Biochemist: The target is a helicase associated domain-containing protein from an unclassified Prevotella, possibly just one domain of it. What is the site like?

Structural biologist: It spans helices and loops rich in lysine and arginine. Every structure and binding outcome here is computed, not measured.

Biochemist: The target sequence is: MFSSEAMTQDEAWKKNYDEVMSFITENGRNLSKYNLEERRLYTWLKHNRKQMNQGLLKPEREVRFRELLAMAEQYKRKNQYE

The starting antibody Fv, numbered sequentially along each chain, is: VH: EVQLVESGGGLVQPGGSLRLSCAASEFSISIYSMSWVRQAPGKGLEWVSVIFVKGITDYADSVKGRFTISRDNSKNTLYLQMNSLRAEDTGVYYCARDLMGIFVYWGQGTLVTVSS VL: DIQMTQSPSSLSASVGDRVTITCQASQDVDEDVNWYQQKPGKAPKLLIFDTDTLMTGVPSRFSASGSGTDFTFTISSLQPEDIATYYCHQSDRYPLTFGQGTRLEIK

What is the expected outcome of VH isoleucine 56 to glutamate with VL glutamate 31 to tyrosine?

Structural biologist: The prediction is diminished binding. Glu56 turns packing against target Arg77 into a salt bridge, and Tyr31 rests on target Lys33, which glutamate only grazes. But VH Val53 loses its backbone hydrogen bond to target Glu73, and VL Asp50 its salt bridge to target Lys46, perhaps outweighing those gains.

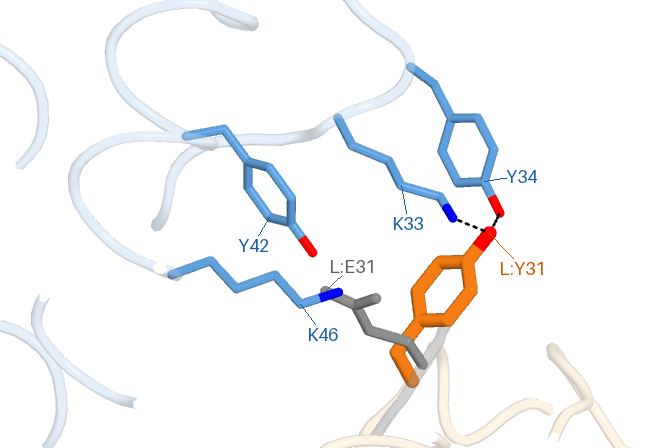
VL glutamate 31 to tyrosine near Lys33, Tyr42 and Lys46, with the old side chain gray, the new orange and target residues blue. These views use one predicted model apiece and draw its polar contacts as dashes; the description keeps to bonds found in a majority of the models.

Biochemist: VL aspartate 30 to arginine with VL proline 95 to glutamate: tighter, looser or the same?

Structural biologist: Much looser, the prediction says, with no reliable pose. Asp30 in CDR-L1 pairs with target Lys33 and hydrogen-bonds to target Tyr42, so arginine plausibly brings repulsion. Pro95 has no steady contact but may shape CDR-L3.

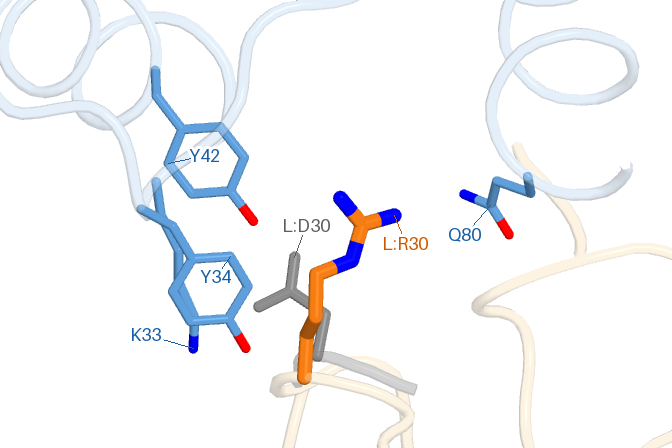
VL aspartate 30 to arginine near target Lys33, Tyr34 and Tyr42.

Biochemist: Briefly, what should VL aspartate 30 to methionine with VL threonine 56 to tyrosine do?

Structural biologist: They are expected to diminish binding. Met30 lies against target Lys33, Tyr34 and Tyr42 without aspartate's polar bonds. Tyr56 hardly reaches target Gln54, whose backbone threonine hydrogen-bonds. Added bulk seems a poor substitute for those bonds.

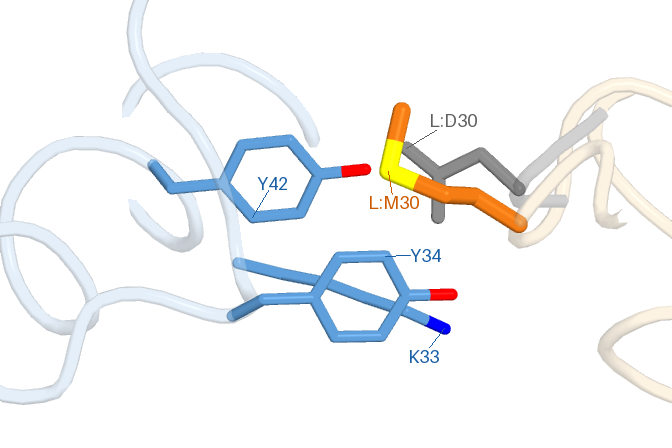
VL aspartate 30 to methionine near target Lys33, Tyr34 and Tyr42.

Biochemist: What is expected of VH isoleucine 31 to leucine with VH lysine 54 to tyrosine?

Structural biologist: Greatly diminished binding is predicted. Tyr54 extends lysine's contact with target Met71 to Ala70 and Gln74, but Leu31 loses most of isoleucine's packing on target Arg66. VH Val53's hydrogen bond to target Glu73 also goes, suggesting CDR-H2 sits less well.

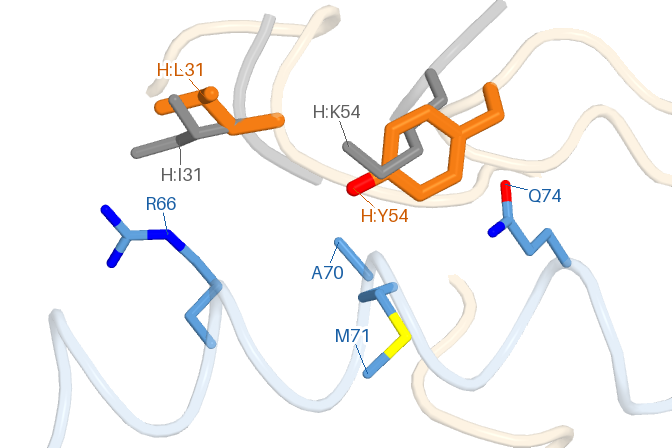
VH lysine 54 to tyrosine and isoleucine 31 to leucine near target Arg66, Ala70, Met71 and Gln74.

Biochemist: Your verdict on VH isoleucine 56 to serine with VH leucine 99 to glutamate?

Structural biologist: Far looser in the model, which cannot place the antibody confidently. Ile56 leans on target Arg77, and Leu99 in CDR-H3 on target Met52 and Leu69. Shrinking one and putting charge against a greasy patch with the other could both cost packing.

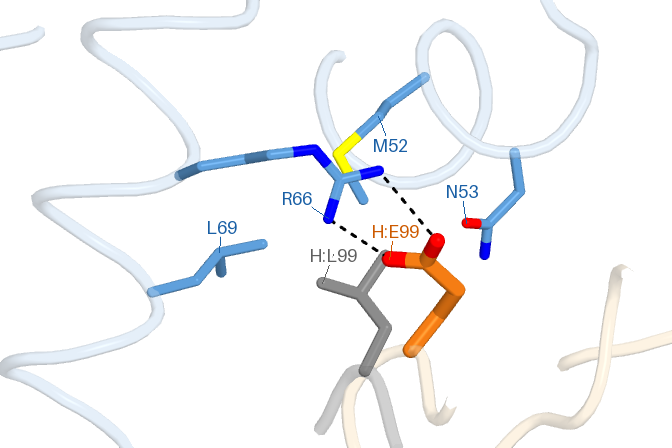
VH leucine 99 to glutamate near target Met52, Arg66 and Leu69.

Biochemist: In short, the effect of VH methionine 100 to lysine with VL aspartate 92 to tryptophan?

Structural biologist: They are expected to diminish binding sharply, leaving no dependable pose. Met100 nestles among target Arg49, Leu69, Ala72, Glu73 and Lys76, where lysine would probably bury charge near other positive groups. Asp92's backbone hydrogen-bonds to target Lys76, and tryptophan may crowd that spot.

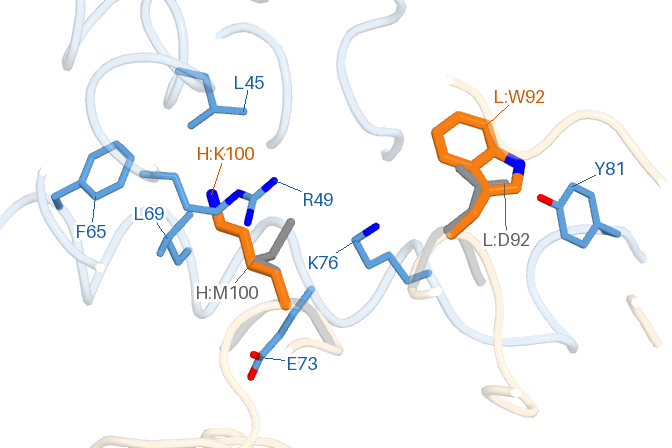
VH methionine 100 to lysine and VL aspartate 92 to tryptophan, overlaid on the earlier design's pose near target Arg49, Leu69 and Lys76.

Biochemist: What outcome do you expect from VH phenylalanine 52 to asparagine with VH valine 53 to methionine?

Structural biologist: Predicted binding is much weaker, and the placement is uncertain. Phe52 covers target Glu73 and Arg77, while Val53 touches target Ala70 and bonds to Glu73 through its backbone. Asparagine offers less nonpolar surface, and methionine may be too long.

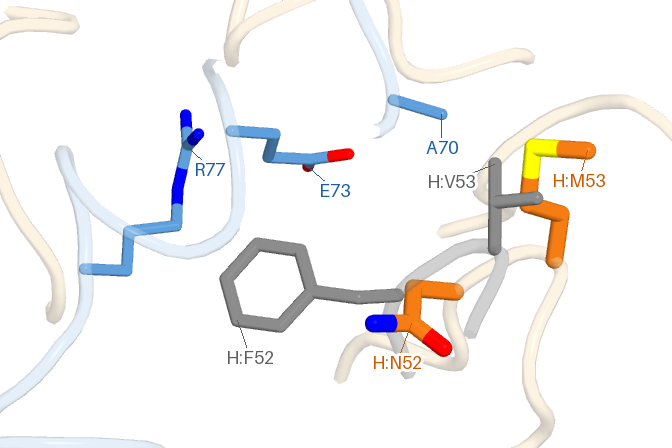
VH valine 53 to methionine and phenylalanine 52 to asparagine near target Ala70, Glu73 and Arg77.

Biochemist: Tighter or looser with VH phenylalanine 52 to leucine and VL glutamate 31 to aspartate?

Structural biologist: Predicted tighter, so both carry forward as the running best. Asp31 forms a salt bridge with target Lys46, which glutamate merely brushes; the shorter side chain may position its charge better. Leu52 keeps target Glu73 but releases Arg77, and VH Met100 gains a backbone hydrogen bond to target Lys76. Neither mutation can take sole credit.

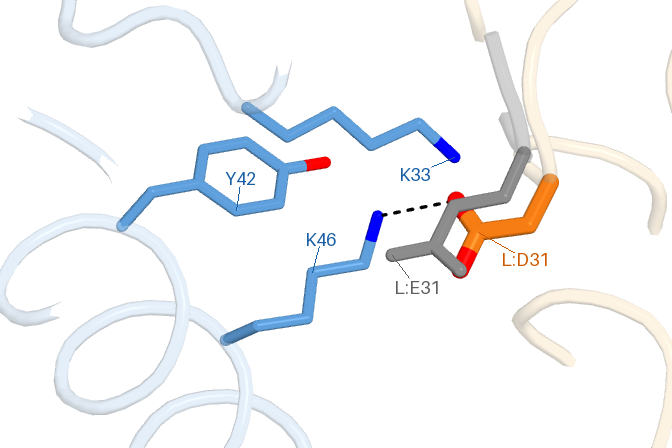
VL glutamate 31 to aspartate near target Lys33, Tyr42 and Lys46.

Biochemist: A short answer on VH isoleucine 31 to glutamate with VH leucine 99 to glutamate?

Structural biologist: They are expected to diminish binding relative to the new running best. Glu99 pairs with target Arg66 but gives up leucine's packing on Met52 and Leu69. Glu31 loses isoleucine's hold on that arginine. The salt bridge apparently cannot repay the lost packing.

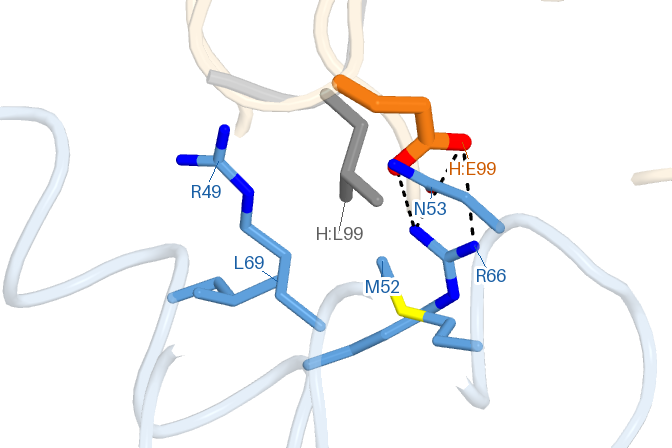
VH leucine 99 to glutamate near target Met52, Arg66 and Leu69.

Biochemist: What is the likely outcome of VH leucine 99 to valine with VH valine 104 to leucine?

Structural biologist: Binding is predicted to improve, and both join the running best. Val99 keeps target Met52 and trades Leu69 for Arg49. Leu104 settles against target Asn53, which valine scarcely reaches. Together they may fit CDR-H3 more snugly while keeping it nonpolar.

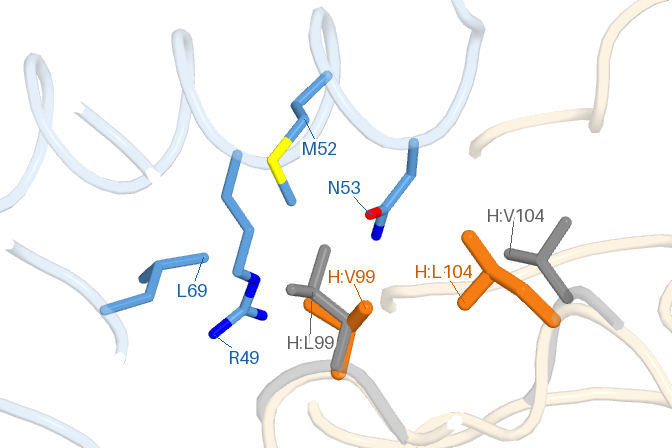
VH leucine 99 to valine and valine 104 to leucine near target Arg49, Met52, Asn53 and Leu69.

Biochemist: And the verdict on VH tyrosine 32 to threonine with VH serine 33 to arginine?

Structural biologist: Predicted far looser, without a trustworthy pose. In CDR-H1, Tyr32 lies against target Arg66 and Ser33 hydrogen-bonds to target Glu73. Threonine removes the ring, and arginine, although complementary to glutamate, may not fit serine's space.

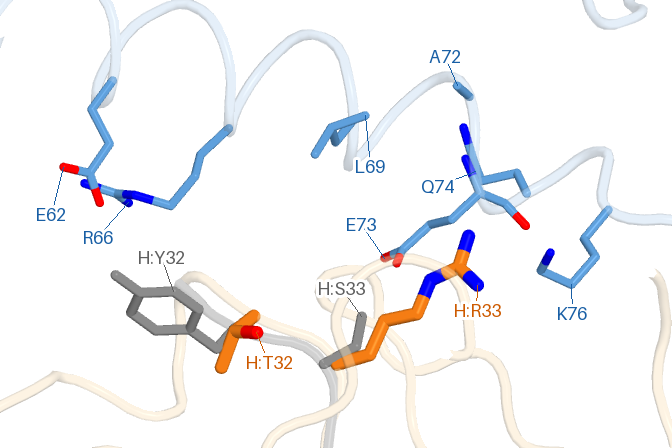
VH serine 33 to arginine and tyrosine 32 to threonine, overlaid on the earlier design's pose near target Arg66 and Glu73.

Biochemist: Briefly, VH tyrosine 59 to methionine with VL aspartate 92 to tyrosine?

Structural biologist: They are expected to diminish binding greatly. In the running best, Asp92 forms a salt bridge with target Arg77; Tyr92 forfeits it and only skims target Lys76, a plausible cause. Neither residue at VH 59 steadily touches the target, so contacts cannot explain its part.

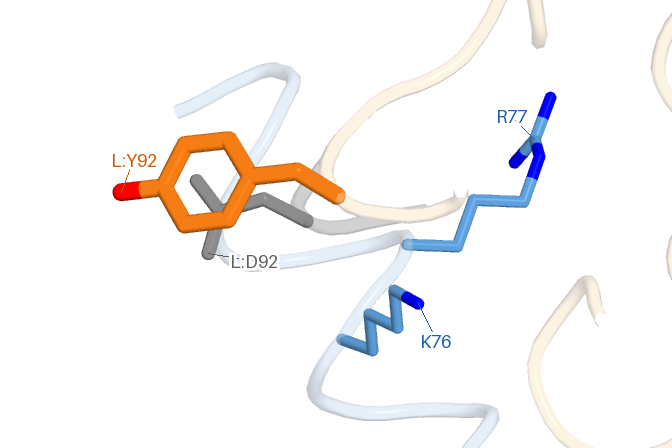
VL aspartate 92 to tyrosine near target Lys76 and Arg77.

Biochemist: What is expected from VH lysine 54 to phenylalanine with VL aspartate 92 to lysine?

Structural biologist: The computed outcome is diminished binding. Phe54 keeps target Ala70 and Met71 but drops Gln74. Lys92 swaps the Arg77 salt bridge for a backbone hydrogen bond to target Lys76, and VH Val99 loses its packing. This basic loop seems to prefer an acid, though no trial changes VL 92 alone.

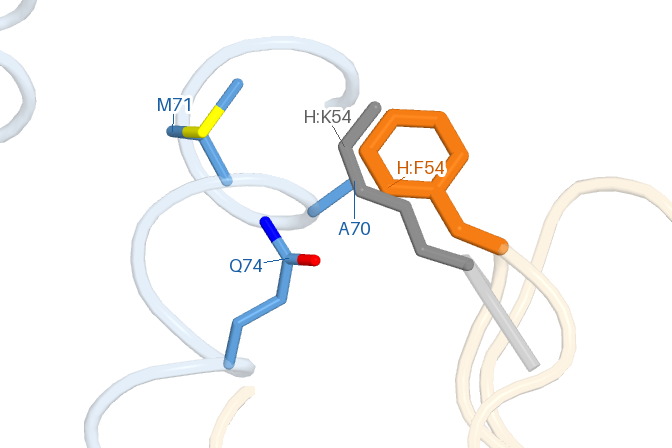
VH lysine 54 to phenylalanine near target Ala70, Met71 and Gln74.

Biochemist: VH lysine 54 to serine with VL threonine 53 to aspartate: tighter or looser?

Structural biologist: Much looser by prediction, and no convincing pose emerges. Serine probably cannot span target Ala70, Met71 and Gln74 as lysine does. Thr53 in CDR-L2 hydrogen-bonds to target Lys50 and touches Gln54; aspartate suits the charge but perhaps not the geometry.

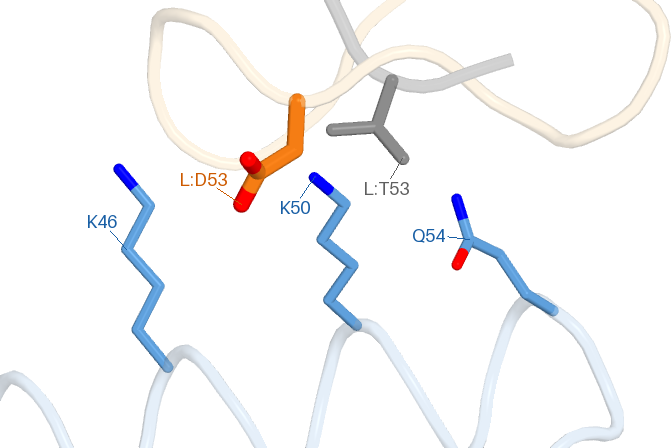
VL threonine 53 to aspartate near target Lys46, Lys50 and Gln54.

Biochemist: VH leucine 52 to phenylalanine with VL arginine 93 to tyrosine?

Structural biologist: They are expected to diminish binding. Phe52 regains target Arg77. Tyr93 removes a like-charge encounter with that arginine, but exchanges packing on target Arg77 and Asn79 for Lys76. VH Val99's packing and VH Met100's backbone bond to Lys76 vanish, which may explain the loss.

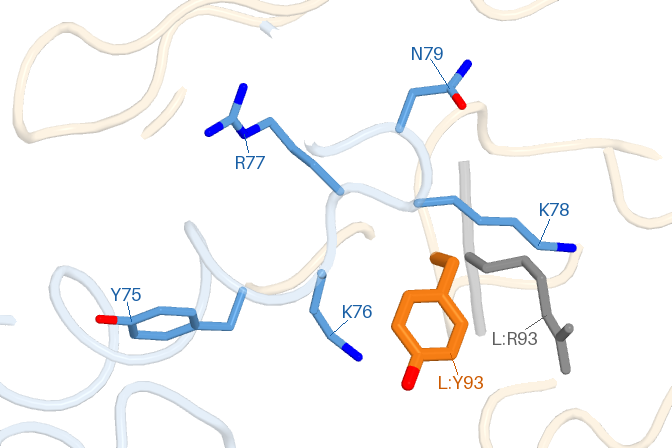
VL arginine 93 to tyrosine near target Lys76, Arg77 and Asn79.

Biochemist: Which design is best overall?

Structural biologist: The one combining VH Leu52, Val99 and Leu104 with VL Asp31. It is predicted to bind far better than the start, with a confidently modelled interface.

Its sequence is: VH: EVQLVESGGGLVQPGGSLRLSCAASEFSISIYSMSWVRQAPGKGLEWVSVILVKGITDYADSVKGRFTISRDNSKNTLYLQMNSLRAEDTGVYYCARDVMGIFLYWGQGTLVTVSS VL: DIQMTQSPSSLSASVGDRVTITCQASQDVDDDVNWYQQKPGKAPKLLIFDTDTLMTGVPSRFSASGSGTDFTFTISSLQPEDIATYYCHQSDRYPLTFGQGTRLEIK

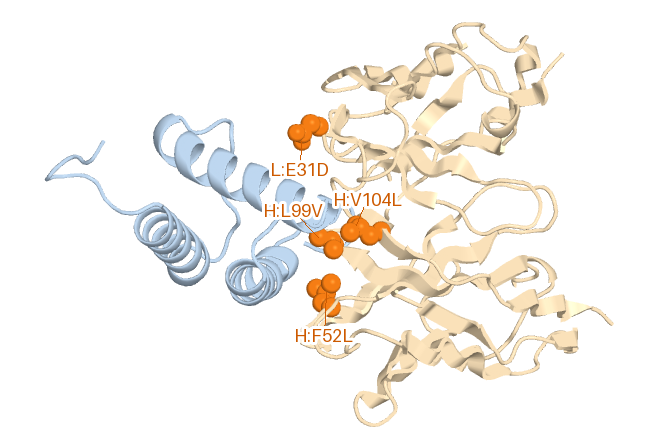
The final complex, target pale blue and binder pale orange, with side chains that differ from the start as orange spheres.

Biochemist: What does this target want from a binder?

Structural biologist: The predictions favor an acidic VL, with Asp30 facing target Lys33, Asp31 and Asp32 facing Lys46, Asp50 facing Arg49, and Asp92 facing Arg77. VL Thr53 and Thr56 add hydrogen bonds to target Lys50 and Gln54.

From VH they favor mostly nonpolar packing: Ile31 and Tyr32 on target Arg66, Leu52 and Val53 around Glu73 and Ala70, Val99 on Met52, Met100 on Arg49 and Glu73, and Leu104 on Asn53. Small VH Ser33 hydrogen-bonds to target Glu73, and long VH Lys54 reaches Gln74.

They argue against charge at VH 99 or 100, replacing VL Asp30 or Asp92, and trading snug contacts for bulk or an extra salt bridge. Since the mutations come in pairs, each single-position preference remains an inference.